Side-chain choices for a nanobody against Blomia tropicalis glutathione transferase

A site made mostly of loops, with exposed backbone and charged groups scattered among hydrophobic side chains, poses a chemical problem: a binder has to cover the greasy patches without leaving polar groups cut off from water and unpaired. The nanobody here faced such a site on glutathione transferase from the mite Blomia tropicalis. All structures and outcomes below are computed predictions, plausible but untested by experiment.

Target sequence: MAPLKIGYWDVRGFAEPIRMLLKHLNIEFEETRYGFGNDSEESLPNRDEWLAEKFTLGLEFPNLPYLFDGDFKMTESVAILKRLARANGMIATTEPALSYSEMIEAMIIDIRNRLINVVYAENSGTPEEFEQKLADLRERLETSLGQLEAFFQKHGSQWVAGDKLTYVDFLAYEYLDWYRVFVKSTPIFEKFAKVSDYMKRFEELPSLKEYIARDEHRSASCLSPFARIGHRWAKE

Starting nanobody: EVQLVESGGGLVQPGRSLTLSCAASGFTLWWAVSGWYRQAPGKQRELVAAINVYSTRYADSVKGRFTISRDNAKNSIYLQMNSLRPEDTALYYCAAVRYLDMKQYWGQGTQVTVSS

This is the structural model for those sequences.
């Protein structure tokens, strides 16, 4: 049986929850990482590497990330993650855990999209206006983390869906960590003990601890060089 | 309409300095990745200097002599070229990557000639 194949940019991005899920499950996969042409300082960032094959891979809705699972091909990062989760027992199947999973998945995607919309906006205004948009993001994050804190307090659960780790925890960890990594939001997390313990619990998973701590991962960009922040274009 | 307009090229003697300017219209440069390329006769176009929100980068052949900078109020980038050498003779192009369409835009170029 051929190994799974994942294609994405050479950043954490929307593929990182998928990568972490597969690593946690100890599932072998091949990965194509498309560059932006700016690693060697010979060009400005571009999409040439991906565009050279975007429309020739047999994808019905060509985009990154993609999954090849034998002859089956698909795109859409969250759909890919859920397909892999269903196949490997990483999804809640009983109520209320199923409903909590779907509710929190939607909340986490909203949190991610707010950040994406700010950092990828064509017109970011003045530097002061952009910093205000970041401050607004942090304020909204604080509200959401307070709600998540209360959720963990009320239900006493280790993970979003209860005591079982599911795909939603991979989304939640990654997208909340983006705020810590490049939105200067670490002090906000420190206000919420249950959320902080949750983030640390994920980082301490035996299957992922070394992966998350290694220099290659710690130095990786979260987003493409087309984002206003979240990409480490230069070394450092 | 997206437009990049270079200026400041000319004929200079070796060892002298020159400042190139690039003004953008139709989009904002200051958060984008932008920079300067040059193309000498019979050679491929090469990146000379680049600037983004966090840092600058230079080709090895110009490091220490050229400085890229940005003026956000004028929506412009600049290339300060010091200690010019005959091998710096080239057509210099301003370039920027526009996020909306992820396309690289070019100016028409400004000629720099370093000669006695």
């Amino acid at each position: 049986m051929a190994p799974l194949k994942i294609g994405y940019w050479d950043v954490r991005g929307f593929a990182e929850p998928i990568r972490m899920l597969l690593k946690h499950l100890n599932i072998e996969f091949e990965e194509t990482r498309y560059g932006f042409g700016n690693d060697s300082e010979e060009s400005l960032p571009n999409r040439d590497e991906w565009l050279a094959e975007k429309f020739t891979l047999g994808l019905e809705f060509p985009n990154l990330p993609y999954l090849f699972d034998g002859d089956f091909k698909m795109t859409e990062s969250v759909a890919i993650l859920k397909r892999l989760a269903r196949a490997n027992g990483m999804i809640a199947t009983t109520e209320p855990a199923l409903s909590y999973s779907e509710m929190i998945e939607a909340m986490i995607i909203d949190i991610r999209n707010r950040l994406i919309n700010v950092v990828y906006a064509e017109n970011s205004g003045t530097p002061e206006e952009f910093e205000q948009k970041l401050a607004d993001l942090r304020e909204r994050l604080e509200t959401s983390l307070g709600q998540l804190e209360a959720f963990f307090q009320k239900h006493g659960s280790q993970w979003v869906a209860g005591d079982k780790l599911t795909y939603v925890d991979f989304l939640a960890y990654e997208y909340l960590d983006w705020y810590r990594v490049f939105v200067k939001s670490t002090p906000i997390f420190e206000k919420f003990a249950k959320v902080s313990d949750y983030m640390k619990r994920f980082e301490e998973l035996p299957s992922l601890k070394e992966y998350i701590a290694r220099d290659e991962h710690r130095s990786a960009s979260c987003l493409s060089p087309f984002a206003r922040i979240g990409h480490r274009w230069a070394k450092e | 309409e997206v437009q990049l307009v270079e200026s400041g090229g000319g004929l200079v003697q070796p060892g002298r300095s020159l400042t190139l300017s690039c003004a953008a219209s139709g989009f904002t440069l200051w958060w984008a990745v932008s920079g300067w390329y040059r193309q000498a006769p019979g050679k491929q176009r090469e990146l000379v200097a680049a600037i983004n929100v966090y840092s600058t980068r230079y080709a090895d052949s110009v490091k220490g002599r050229f400085t890229i900078s940005r003026d956000n109020a004028k929506n412009s980038i600049y290339l300060q070229m010091n200690s010019l050498r005959p091998e710096d003779t080239a057509l210099y192009y301003c370039a920027a990557v526009r996020y909306l369409d992820m396309k690289q835009y070019w100016g028409q170029g400004t000629q720099v000639t370093v000669s006695s």

Numbering is sequential along each chain and follows no antibody scheme. Residues belong to the nanobody unless marked as the target's.

The first variant, F27M, changed a CDR1 residue that had no lasting contact with the target. It ranked level with the start, which remained the running best. Methionine made no lasting contact either, which probably explains the indifference.

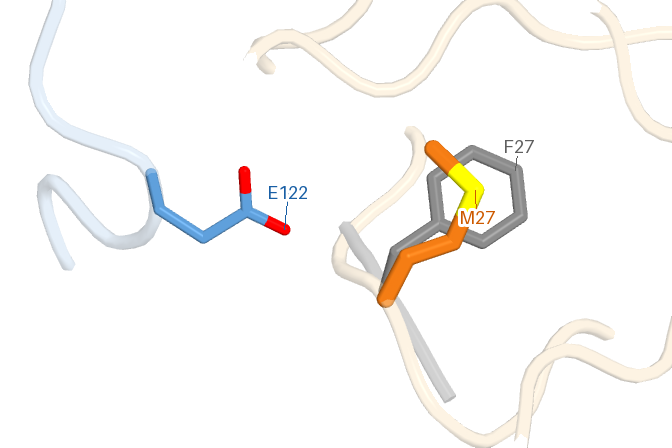
F27M near target E122, with the old side chain gray, the new one orange and target residues blue. The close-ups each come from a single predicted structure, whose polar contacts are dashed; some don't hold up in repeat predictions, and the text doesn't count them.

Y99I replaced a CDR3 tyrosine that lay against target Y120, E122 and F226 and hydrogen-bonded to the backbone of target Y120. The substitution was predicted to improve binding and was carried forward. Isoleucine kept only the contact with target F226. A compact hydrophobic group may have fitted more easily, but the contacts alone did not explain the gain.

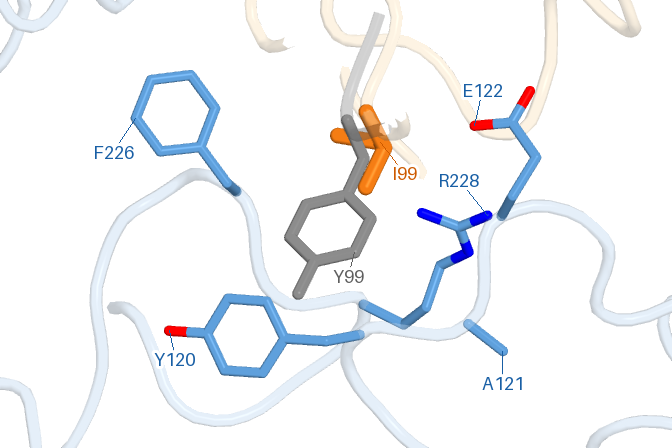
Y99I with target Y120, E122, F226 and R228.

R98K+Q104F altered two CDR3 residues: R98 formed a salt bridge with target E122, and Q104 rested on target L44. This variant ranked lower and was dropped. Lysine preserved the bridge, while phenylalanine touched target L44 and N46. The ring may have suited this partly polar spot poorly, though neither substitution was tested alone.

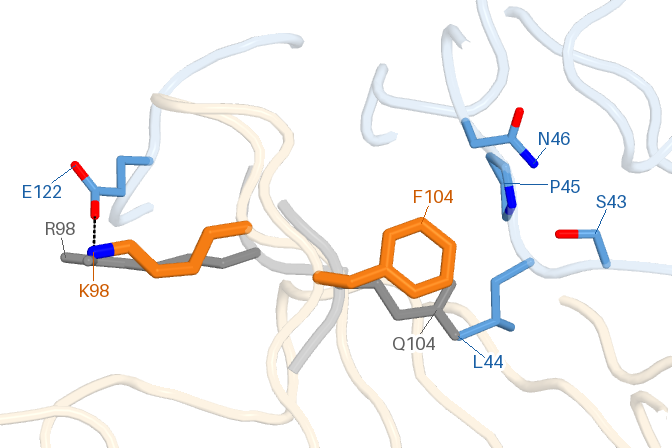
R98K+Q104F with target L44, N46 and E122.

In W31Y+A50W, the original CDR1 tryptophan touched target S124, G125, F130 and R228, and the CDR2 alanine touched target W233. Predicted binding hardly changed, so the running best stood. Y31 hydrogen-bonded to the backbone of target S124 and G125 but missed target F130, and W50 added contacts with target E41 and L44. Nearby, R57 traded target N38 and W233 for a salt bridge with target E41. Gains and losses may have cancelled.

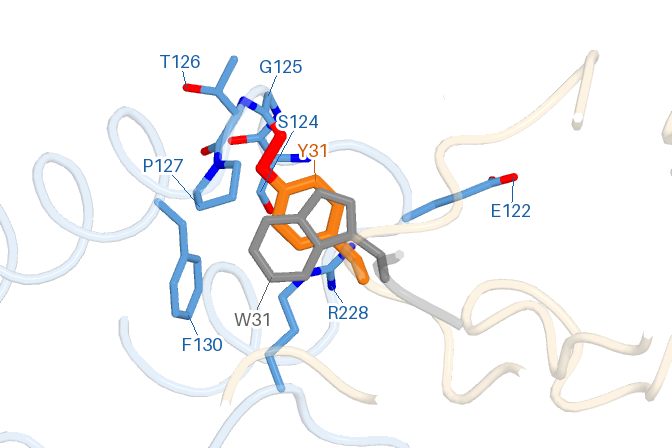
W31Y with target S124, G125, F130 and R228.

V53E put an acid in CDR2 where valine had only grazed target R228. The result was expected to be a weaker binder and was set aside. Despite its opposite charge, glutamate formed no salt bridge with that arginine, and I99 lost contact with target F226. The carboxylate may have given up some hydration without gaining a partner.

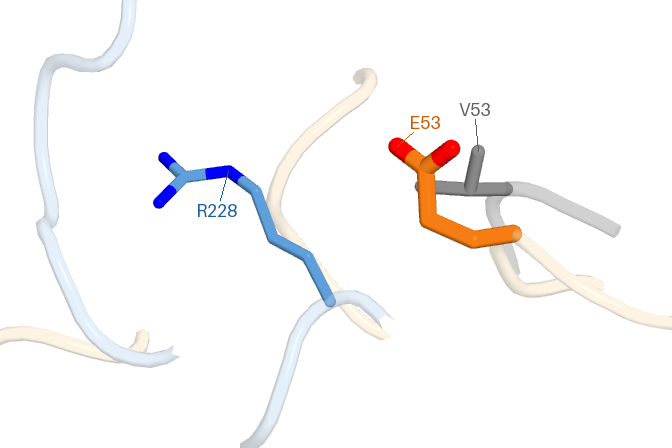
V53E beside target R228.

T28N exchanged a CDR1 threonine that made no persistent target contact. The ranking was essentially unchanged, and threonine stayed. Asparagine also remained unengaged, suggesting that this position lay outside the working interface.

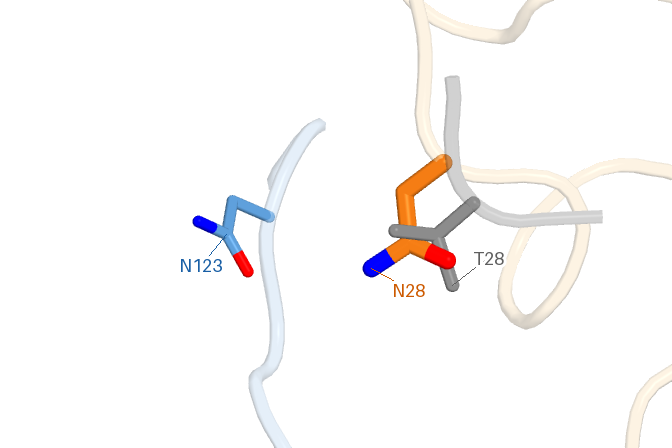
T28N near target N123.

W30M+W31Y replaced both CDR1 tryptophans, the first resting on target P127 and the second on target S124, G125, F130 and R228. The pair was predicted to impair binding and was not kept. M30 touched target T126 instead, while Y31 added target E122 and N123 but lost target S124 and F130. The smaller side chains probably left the target's proline and phenylalanine less well covered.

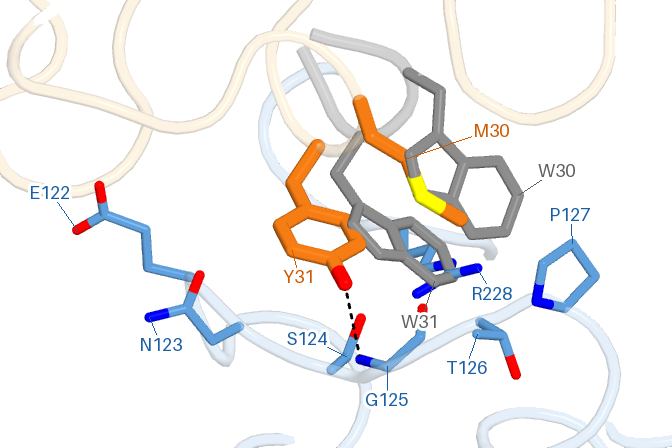
W30M+W31Y with target N123, G125, T126, P127 and R228.

G35D+R98K changed a CDR1 glycine lying just within reach of target L44, along with the arginine paired with target E122. It ranked far lower and was discarded. No reliable binding arrangement emerged, so new contacts could not be assigned. A charge forced into tight space near a leucine was a plausible cause.

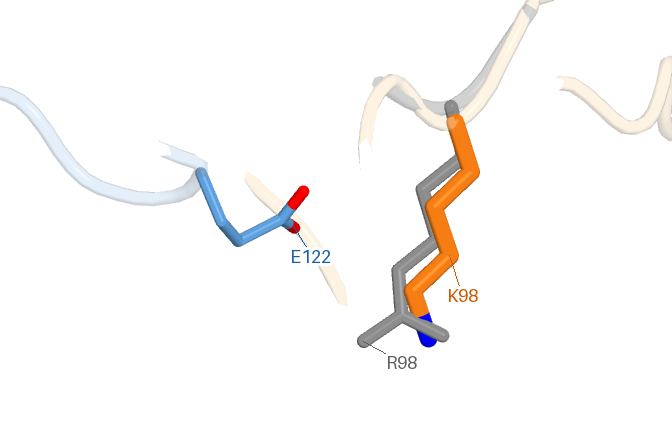
R98K near target E122, with the variant laid onto the earlier design's pose.

Y54G removed a CDR2 ring that leaned on target I229. Predicted binding stayed about the same, and tyrosine was retained. Glycine had no stable contact and I99 parted from target F226, so neither contact appeared essential in this setting.

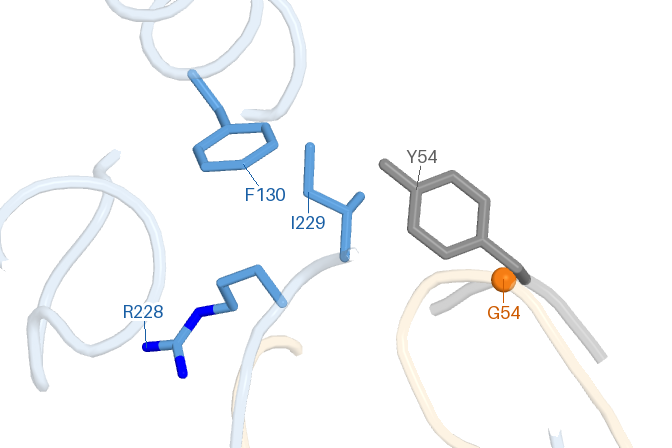
Y54G with target F130, R228 and I229.

L100A+M102F changed CDR3, where L100 touched target E122 and hydrogen-bonded to it through its own backbone, and M102 lay against target R47 and F226. Predicted to stabilize the complex, this pair became part of the running best. A100 still touched target E122 without the hydrogen bond, and F102 kept both of methionine's partners. A rigid aromatic ring can pair well with arginine and phenylalanine, although trimming the leucine could also have helped.

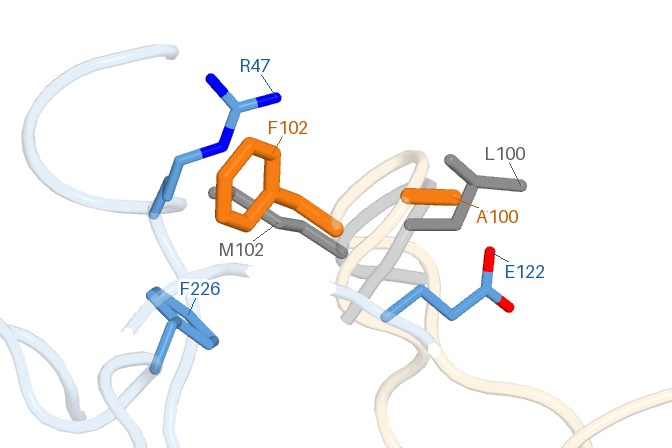
L100A+M102F with target R47, E122 and F226.

A100S+Q104T placed hydroxyl groups at positions touching target E122 and L44, respectively. The variant ranked alongside the running best without replacing it. Serine hydrogen-bonded to target E122, whereas threonine left target L44 and only brushed target P45. The new bond may have offset the lost packing.

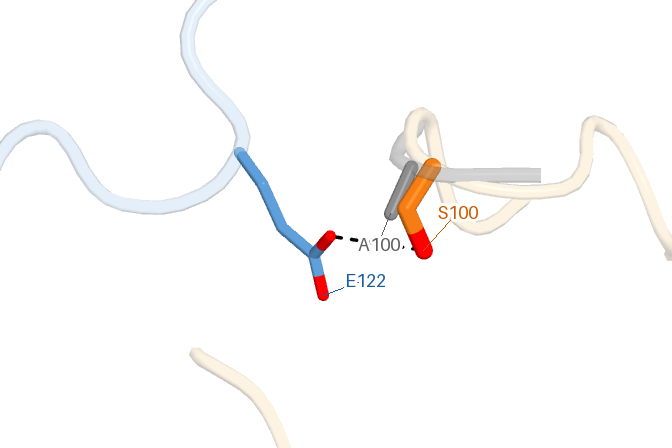
A100S beside target E122.

Y54M+R98K altered the tyrosine on target I229 and the arginine bridging to target E122. No real change in binding was predicted, and neither substitution was adopted. Methionine held on to target I229, while lysine lost the salt bridge. That bridge may have been dispensable, or new contacts from W30 and V53 may have compensated.

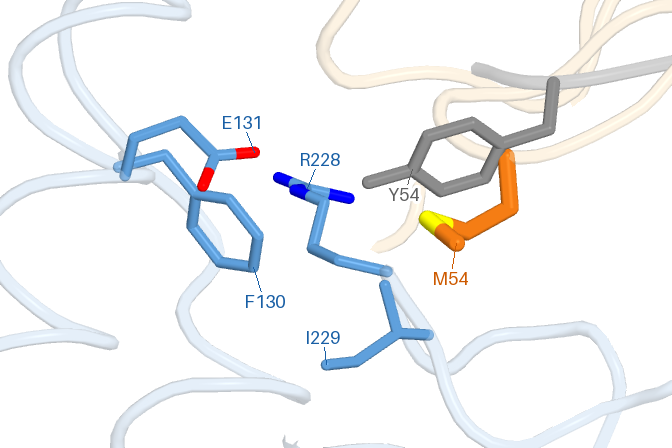
Y54M with target F130, E131, R228 and I229.

W31Q+V53G shrank two side chains. W31 had touched target S124, P127, F130 and R228 and hydrogen-bonded to the backbone of target G125, while V53 skimmed target R228. This variant was expected to be a much stronger binder and became the running best. Q31 hydrogen-bonded to the backbone of target S124, and G53 stayed marginal. Neighboring W30 gained contacts with target F130 and R228, including a hydrogen bond from its backbone to the arginine, while R98 and A100 let go of target E122. Together, the smaller residues probably gave W30 room to settle against the target.

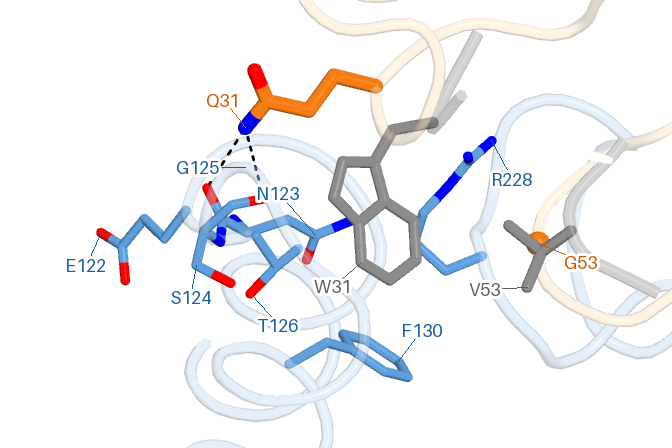
W31Q+V53G with target S124, G125, F130 and R228.

A32L+R57W enlarged a CDR1 alanine at the fringe of target R228 and replaced a CDR2 arginine lying on target W233. The pair was predicted to destabilize the complex severely and was rejected. L32 found no steady partner, and W57 touched target E42 and W233. Hydrogen bonds from Q31 to target S124 and from N52 to target R228 disappeared. E46 approached the like-charged target E42, although a similar pairing of D60 with target E41 was relieved. The added bulk may have shifted the nanobody on the site.

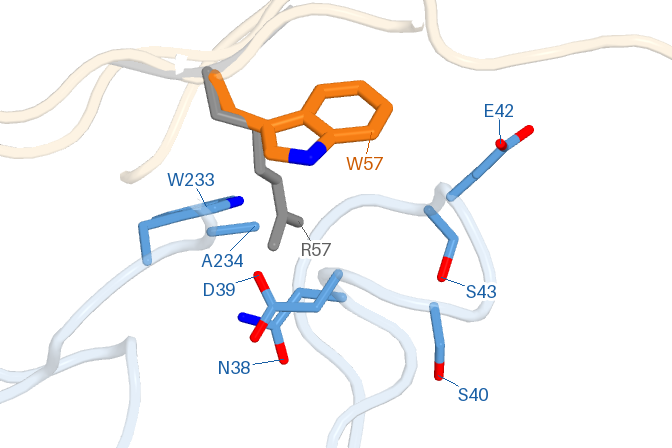
R57W with target N38, E42 and W233.

G35D+I99N introduced polar groups at the glycine near target L44 and at the isoleucine, which by then rested on target R228. It ranked far below the running best, and the complex could not be placed with confidence. Both variants containing G35D fared this way, which cast suspicion on the aspartate without isolating its effect.

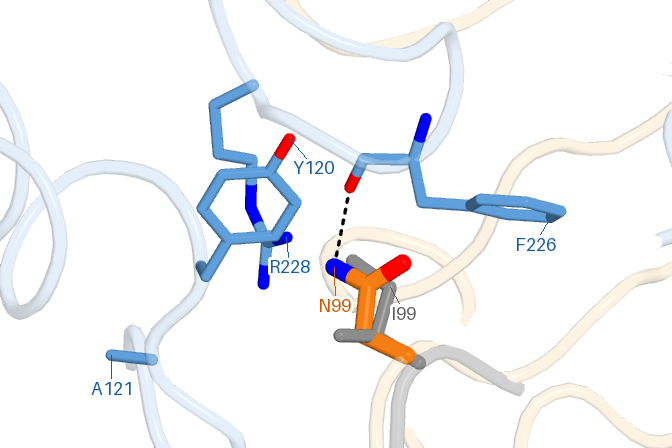
I99N with target Y120, A121, F226 and R228.

The best design overall carried W31Q+V53G+Y99I+L100A+M102F. It ranked far higher than the start, and its interface was predicted with confidence.

Final nanobody: EVQLVESGGGLVQPGRSLTLSCAASGFTLWQAVSGWYRQAPGKQRELVAAINGYSTRYADSVKGRFTISRDNAKNSIYLQMNSLRPEDTALYYCAAVRIADFKQYWGQGTQVTVSS

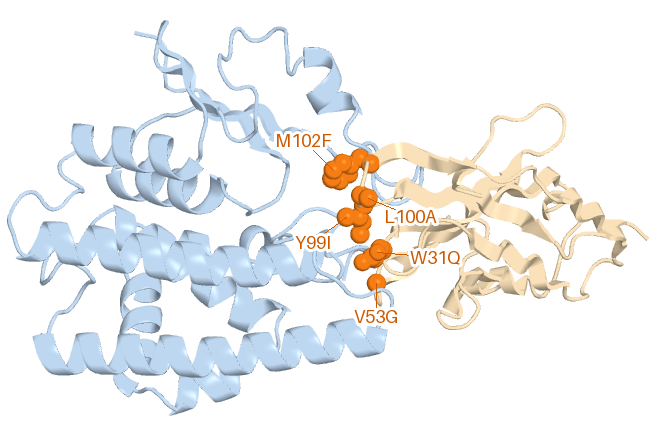
The final complex, with the target pale blue, the nanobody pale orange and side chains that differ from the start as orange spheres.

For this target, the predictions favored a large aromatic at position 30, covering target P127, F130 and R228, together with a slimmer hydrogen-bonding residue at 31 and glycine at 53. In CDR3 they favored a compact hydrophobe at 99, and alanine at 100 combined with an aromatic at 102 against target R47 and F226. Unchanged residues carried much of the remaining interface: Y37, L47, V97 and Q104 surrounded target L44, while V33, A50, N52 and R57 met target W233, and N52 also hydrogen-bonded to target P225, A227 and R228. Positions 27, 28 and 54 tolerated the substitutions tried. The predictions argued against an acid at 53 and probably at 35, against methionine at 30 paired with tyrosine at 31, and against adding bulk at 32 and 57 together. Fit appeared to matter more than the sheer number of contacts.